# A helical minibinder against a small secreted protein from Hypocreales

The surface this binder covers is a patchwork of short strands and loops near the C-terminus of a small secreted protein from Hypocreales fungi. It presents aromatic side chains, exposed backbone and an acidic loop to a 71-residue helical minibinder. None of these binders has been made or assayed, so every structure and binding effect is a prediction.

Target sequence: MKLSYLPLHAIACAFTTNAAIVNFYSDNNCAQFVGTRNIWDNTCAPGNPAFKSFMVTTAGGDGQNLLTNSNQGDCPYSTQTGCFNAQTVGVCNWVWEGTSYSIGSSRGISC

Starting binder: QLEQALGNPDLVLGYLENLLIQYRFLRRKGSAKARASQRRIAAEYRIIRERYGDDPRFASVLDEVERAIAQ

Folding the sequences together gives this model.
């Protein structure tokens, strides 16, 4: 079997959906760093430090978006504070609705 | 914040797209902050159009923003 040759492993890695990596900030202008997190597609990442802005530092997969939330434990729509593109790296994203504690992702749901 | 990114068109474009996406979310949600978001987009649009109004990379997003400002 040819499972050991390098091109197959490289191809498999290239096709995996990557998590977006984000930096969180306690201010609106991405100045006061408070943490970083991987956001896997179709998940909710609860229990982050309180944040008012964030920046994508590693782009998410095609169609991945980022759904910020004021709920600490999960990411329900009723407490969703924002919806953002997970592919735009290096842009400060001010969450206008206010302080958030959770951030999720949902592939295929448009902002 | 825009002043720091104005020399980098990819960052300016991403910034404007995210302002528009967030505005559309606020409006869809019925948020009281949708009007303030619209005013912020209008202010940023004037600055960005002055520098990048003839740049084809910005043509589509500037058109969408113009429609959003008019809502």
């Amino acid at each position: 079997m040819k499972l050991s040759y390098l091109p197959l492993h490289a191809i498999a890695c290239a096709f995996t959906t990557n998590a977006a990596i984000v930096n969180f900030y306690s201010d609106n202008n991405c100045a006061q760093f408070v943490g970083t997190r991987n956001i896997w597609d179709n998940t909710c990442a609860p229990g982050n430090p309180a944040f008012k802005s964030f920046m994508v530092t590693t782009a998410g997969g095609d169609g991945q978006n980022l759904l910020t939330n004021s709920n600490q434990g999960d990411c329900p729509y009723s407490t969703q504070t924002g919806c953002f593109n997970a592919q735009t790296v290096g842009v400060c994203n001010w969450v206008w609705e206010g302080t958030s504690y959770s951030i999720g992702s949902s592939r295929g749901i448009s902002c | 914040q825009l002043e720091q990114a104005l020399g980098n068109p990819d960052l300016v474009l991403g910034y404007l797209e995210n302002l528009l996406i967030q505005y559309r979310f606020l409006r869809r949600k019925g948020s009281a902050k949708a009007r303030a978001s619209q005013r912020r987009i209008a202010a940023e649009y004037r600055i960005i159009r002055e520098r990048y109004g003839d740049d084809p990379r910005f043509a589509s997003v500037l058109d969408e923003v113009e429609r959003a400002i008019a809502q």

The binder's second helix lies along the target from V91 to the stretch from Q80 to C83, while its third helix covers the target's W96. Each design is built on the running best, initially the starting binder, and compared with it. All mutations are in the binder.

## The end of helix 2 and the adjoining loop

With L11→N and K29→R, the first design is predicted to bind worse. Binder L11 only grazes the target's V89, G90 and V91, whereas K29 hydrogen-bonds to the backbone of target Q80 and forms a salt bridge with E97. Arginine keeps the charge, but the variant cannot be placed reliably on the target, and either mutation could be responsible.

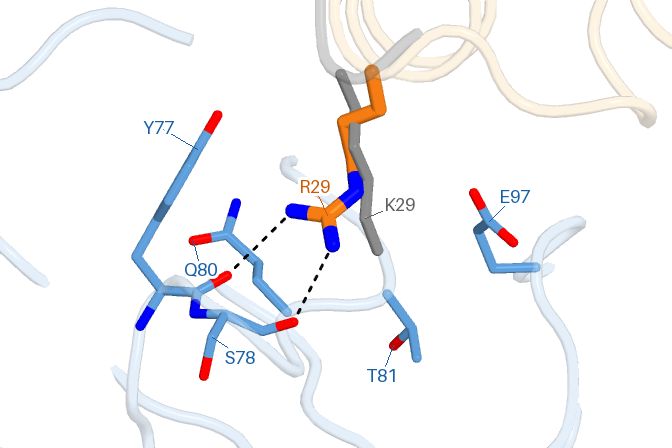
K29→R near target Q80 and E97, with the old side chain gray, the new one orange and target residues blue. Only one of the repeated predictions is pictured each time, with dashes for its possible hydrogen bonds; the discussion ignores those that don't recur across predictions.

K29→W together with S31→H makes predicted binding much weaker. Binder K29 and the loop residue S31 both engage target E97, the serine through a hydrogen bond. The new arrangement is uncertain, but large rings plausibly suit this polar spot poorly.

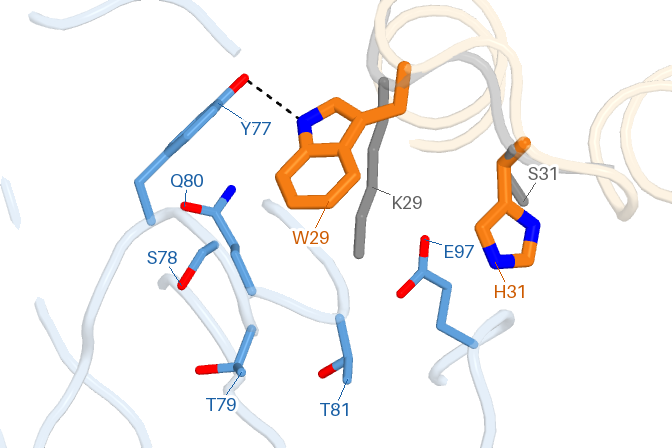
K29→W and S31→H beside target Q80, T81 and E97.

For L11→T with F25→V, predicted affinity falls sharply. Binder F25 lies across target Q80, T81, G82 and C83, where the glycine leaves room for a flat ring to approach the backbone. Valine would cover much less, though the paired mutation and the lack of a dependable model leave this an inference.

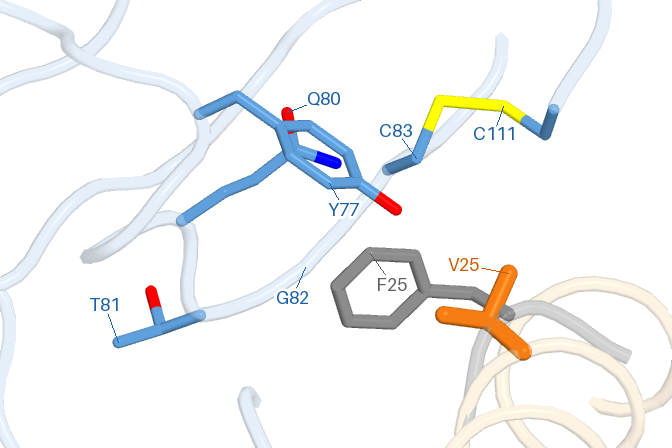
F25→V against the target stretch from Q80 to C83.

The design carrying I21→R and F25→L is expected to be a far weaker binder, and its position is unresolved. Binder I21 originally rests against target C111. Putting a charge there while removing the neighbouring ring may disrupt a continuous nonpolar patch.

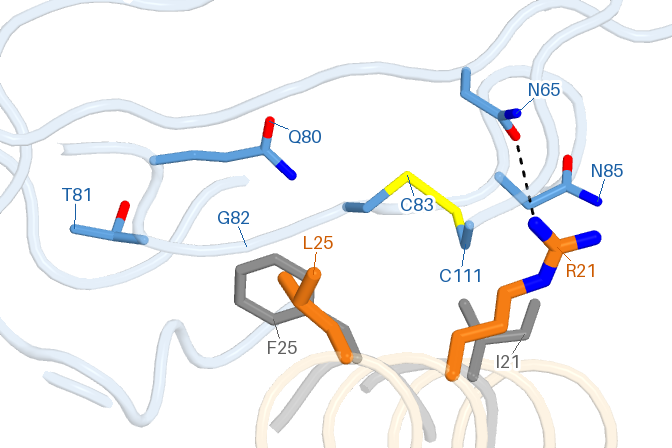
I21→R and F25→L near target T81, G82, C83 and C111.

S31→R alone is predicted to bind worse. Arginine might seem a natural partner for target E97, but no convincing complex emerges. Perhaps the short serine makes its hydrogen bond at a distance that a long side chain cannot easily match.

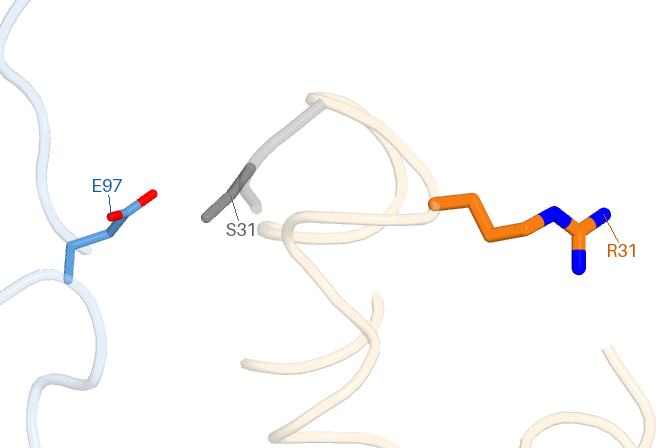
S31→R beside target E97, with the variant laid onto the earlier design's pose.

Combining R28→Y with K33→N lowers predicted affinity greatly. Binder R28 hydrogen-bonds to the backbone of target C111, and K33, on helix 3, to that of W96 and E97. Both replacements give up a long, positively charged donor, although no trustworthy structure shows what they do instead.

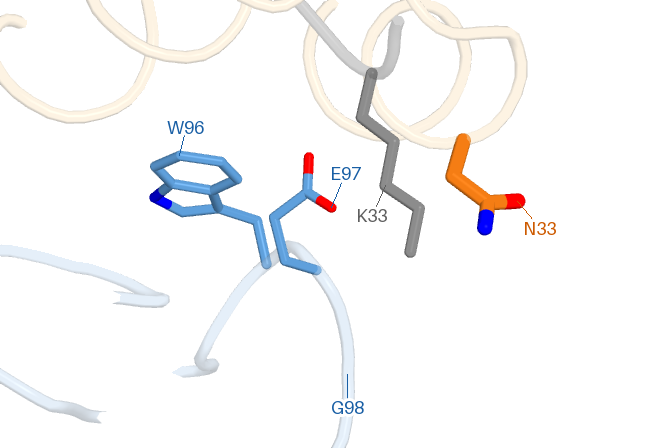
K33→N near target W96, E97 and G98.

With K29→Y by itself, predicted binding is much weaker. The binding mode becomes uncertain, but the loss belongs to this one position. Tyrosine cannot reproduce lysine's salt bridge to target E97, and its rigid ring may struggle to reach the Q80 backbone.

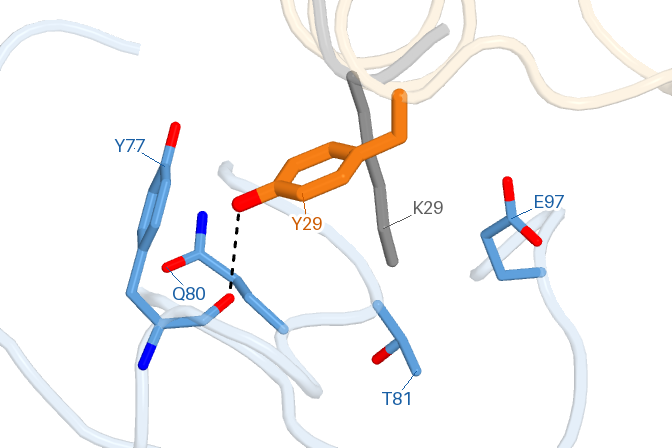
K29→Y near target Q80 and E97.

## Along the face of helix 2

Y15→R leaves predicted binding about the same. The binder's tyrosine leans on target V91, which arginine merely brushes, and binder K33 loses its hydrogen bond to the target's E97 backbone. The contact at position 15 seems to contribute little, and the starting binder remains the running best.

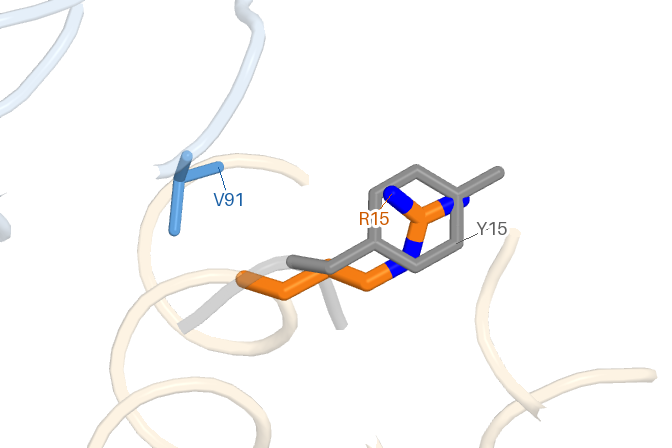
Y15→R beside target V91.

Pairing L11→G with F25→Y gives a design predicted to bind far worse, with no well-defined placement. Tyrosine keeps the ring over target Q80 to C83 but adds a hydroxyl that may not fit. Glycine could also destabilize helix 2, so the cause stays open.

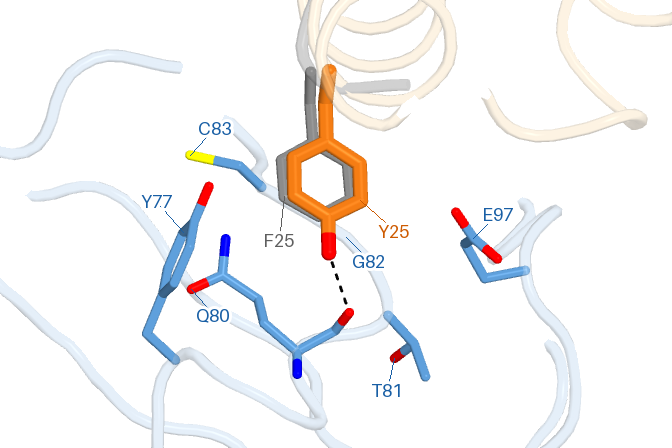
F25→Y over target Q80, T81, G82 and C83.

With N18→S and S37→A, predicted affinity rises sharply. Binder S18 preserves the asparagine's hydrogen bond to target N93, A37 touches target W96 as the serine did, and binder L19 now reaches W96 too. Alanine favors a helix and suits an indole face, which may help, though the two mutations cannot be separated. Both enter the running best.

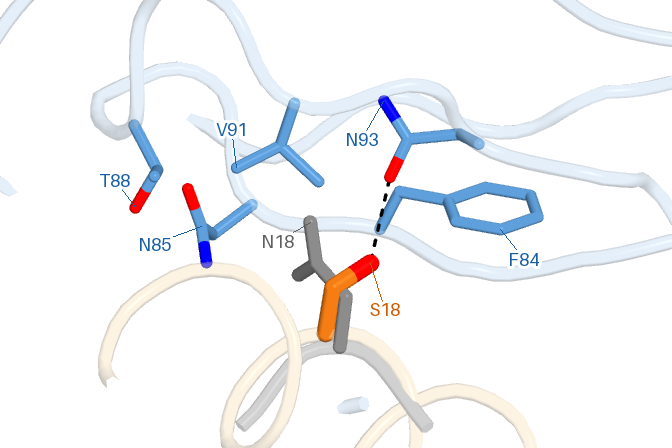
N18→S near target F84, N85 and N93.

F25→P with K33→Q is expected to make a much weaker binder. Proline removes the ring from the target's Q80 to C83 stretch and probably distorts helix 2. Glutamine drops the charge of K33, which lies against target E97 and bonds to the backbone there. The model is too uncertain to distinguish these effects.

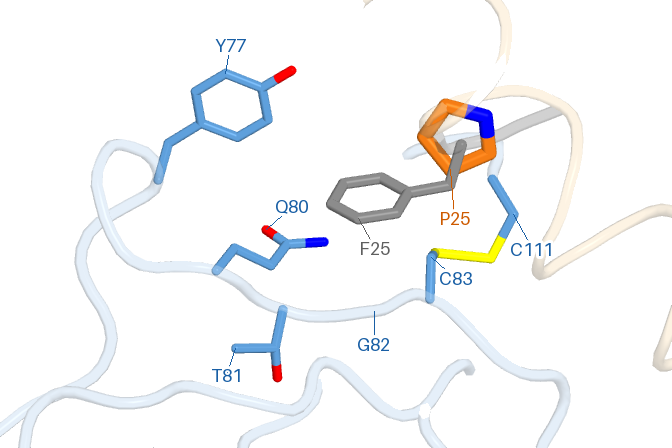
F25→P by target Q80 to C83, with the variant superimposed on the earlier design's pose.

## The tryptophans and the neighbouring strands

The design with A5→Y and R40→F is predicted to bind better. Binder A5, on helix 1, had no lasting target contact, whereas tyrosine reaches target V91 and hydrogen-bonds to the C92 backbone. F40 meets target W94 and W96 as arginine did, now with an uncharged ring. Either change could outweigh the loss of binder L11's contact with target G90 and K33's packing against E97. The pair is carried forward.

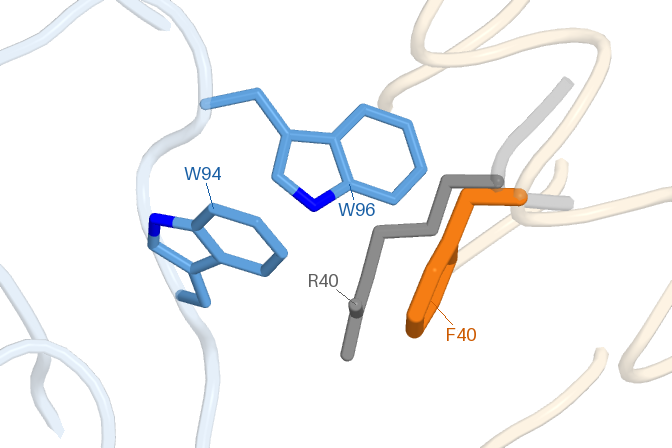
R40→F against target W94 and W96.

Predicted affinity is essentially unchanged by L19→V. The smaller side chain still touches target W96, and binder K33 regains its packing against target E97. Either hydrophobic residue apparently serves, and the running best keeps leucine.

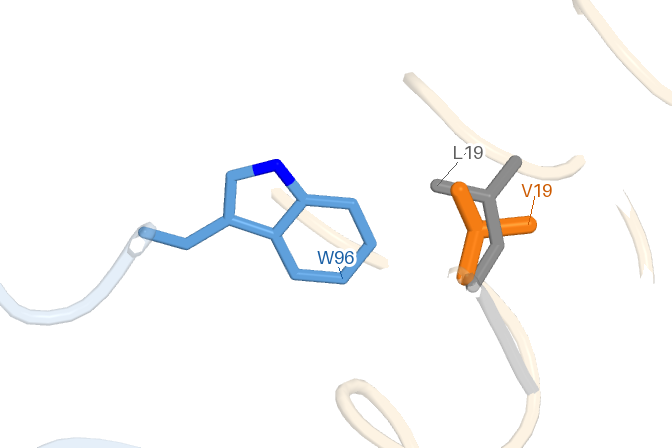
L19→V next to target W96.

With F25→H and K29→R, predicted binding is far weaker. Binder H25 still meets target Q80 and G82 but loses T81 and C83. R29 trades the lysine's bond to the target's Q80 backbone for backbone bonds to Y77 and S78, and rests against Y77. Poorer coverage by the smaller, more polar ring is a plausible cause, though arginine may share the responsibility.

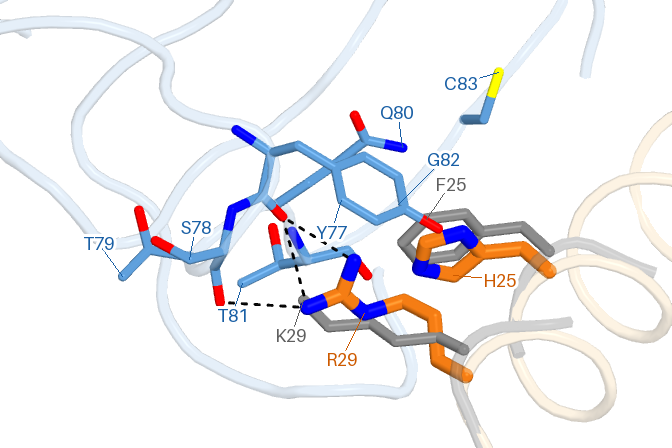
F25→H and K29→R along the target from Y77 to C83.

S18→Q is expected to give a stronger binder. Serine only hydrogen-bonded to target N93. Glutamine keeps that partner, bonds to both the side chain and backbone of N85, and nestles against F84, N85 and T88. Binder I21 also gains contact with target F84. The extra reach apparently lets the amide bridge polar groups that serine could not span, and Q18 joins the running best.

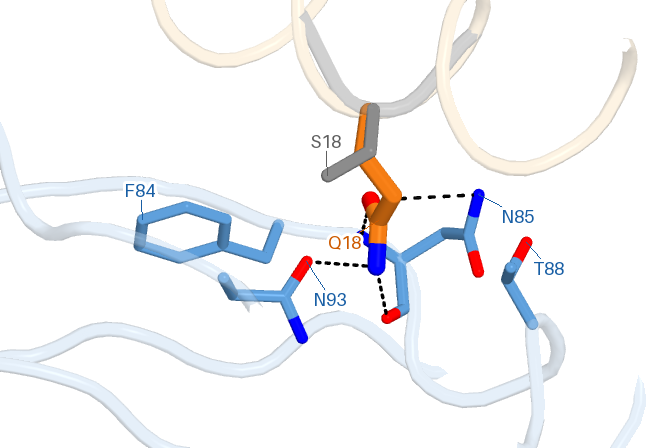
S18→Q among target F84, N85, T88 and N93.

## The rim of the interface and the acidic loop

L11→Q is predicted to bind about as well as the running best. In place of leucine's glancing contact with target V89 to V91, glutamine hydrogen-bonds to the G90 backbone. At this edge the bond may merely replace one to water, and the mutation is not kept.

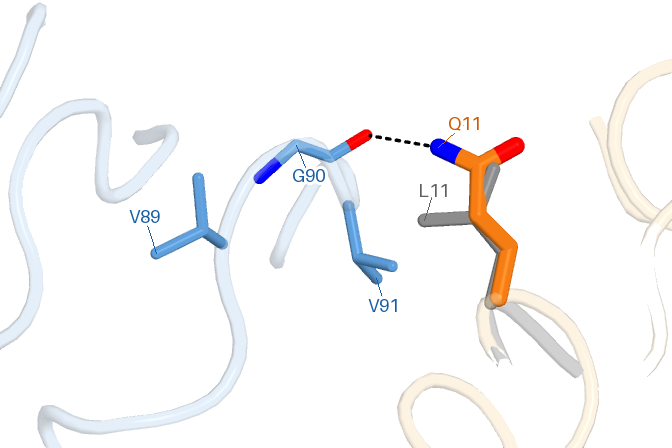
L11→Q beside target V89, G90 and V91.

I21→L with K33→R also makes little difference to predicted binding. Binder L21 covers target F84, N85 and C111 just as isoleucine did. R33 retains the backbone bonds to target W96 and E97 and adds a salt bridge to E97, while binder Q18 loses its bond to the target's N85 side chain. Gain and loss may cancel, and the running best stands.

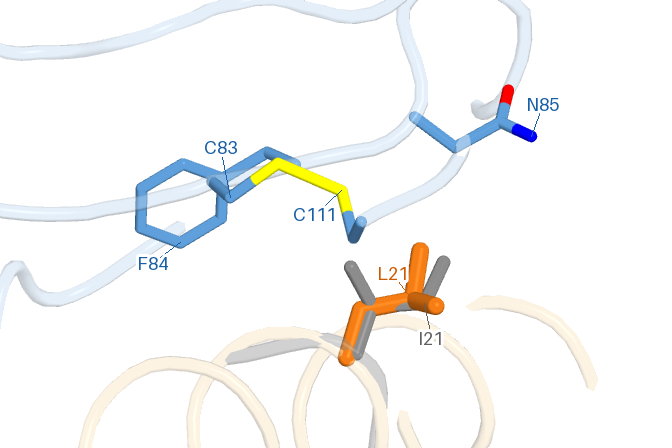
I21→L near target F84, N85 and C111.

For G14→N with L26→E, predicted affinity falls steeply. Binder G14 hardly met target T88, whereas asparagine contacts T88 and V91 and bonds to the V89 backbone. Binder L26 lay against target W96 and E97, but glutamate keeps only W96 and brings a negative charge near E97.

Other contacts shift too. Binder L11 reaches target V91, Y15 moves from V91 to W94, and L19 gains W94, while binder Q18 loses its side-chain bond to target N85 and I21 leaves F84. Charge repulsion at position 26 or crowding at 14 could each explain the outcome.

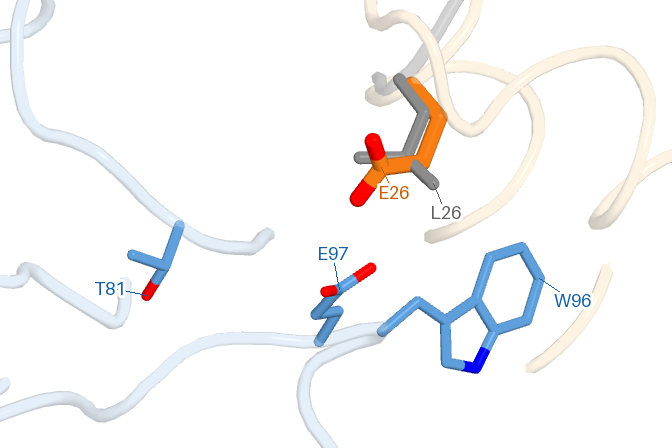
L26→E near target T81, W96 and E97.

## What the target asks of a binder

The best design overall carries A5→Y, N18→Q, S37→A and R40→F. It is predicted to bind far better than the starting binder, with a confidently modelled interface.

Final binder: QLEQYLGNPDLVLGYLEQLLIQYRFLRRKGSAKARAAQRFIAAEYRIIRERYGDDPRFASVLDEVERAIAQ

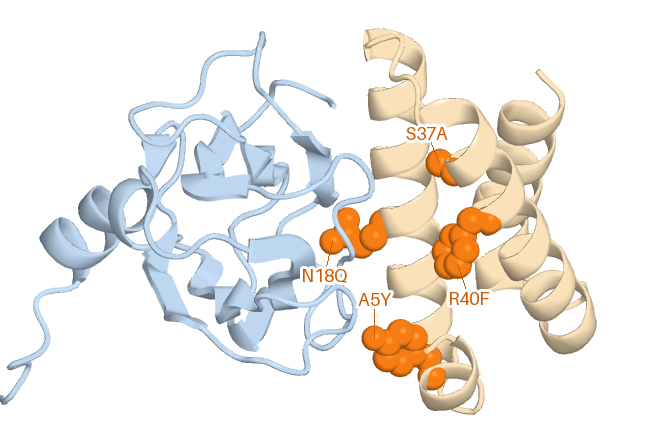
The final complex, with the target pale blue, the binder pale orange and side chains that differ from the start as orange spheres.

The predictions favor a largely nonpolar cover for target W96, supplied by binder L19, L26, A37 and F40, with F40 also meeting W94. The unmutated binder Q22 lies against target F84 and W96 and bonds to the tryptophans' backbone. Phenylalanine appears to suit binder position 25, over target Q80 to C83: every design replacing it is predicted to bind far worse, though each has another mutation too. Beside it, position 21 accepts isoleucine or leucine.

Around this core, the models favor well-placed hydrogen-bonding groups. These are binder Q18 at target N85 and N93, K29 along the backbone of Y77, S78 and Q80, R28 at C111, and S31 with lysine or arginine at 33 near E97. Binder Y5 extends the interface to target V91 and C92, while positions 11 and 15 tolerate the single changes tried.

The predictions argue most directly against tyrosine at binder position 29 and arginine at 31. With less certainty, they discourage replacing F25 or placing an acidic side chain beside the target's E97.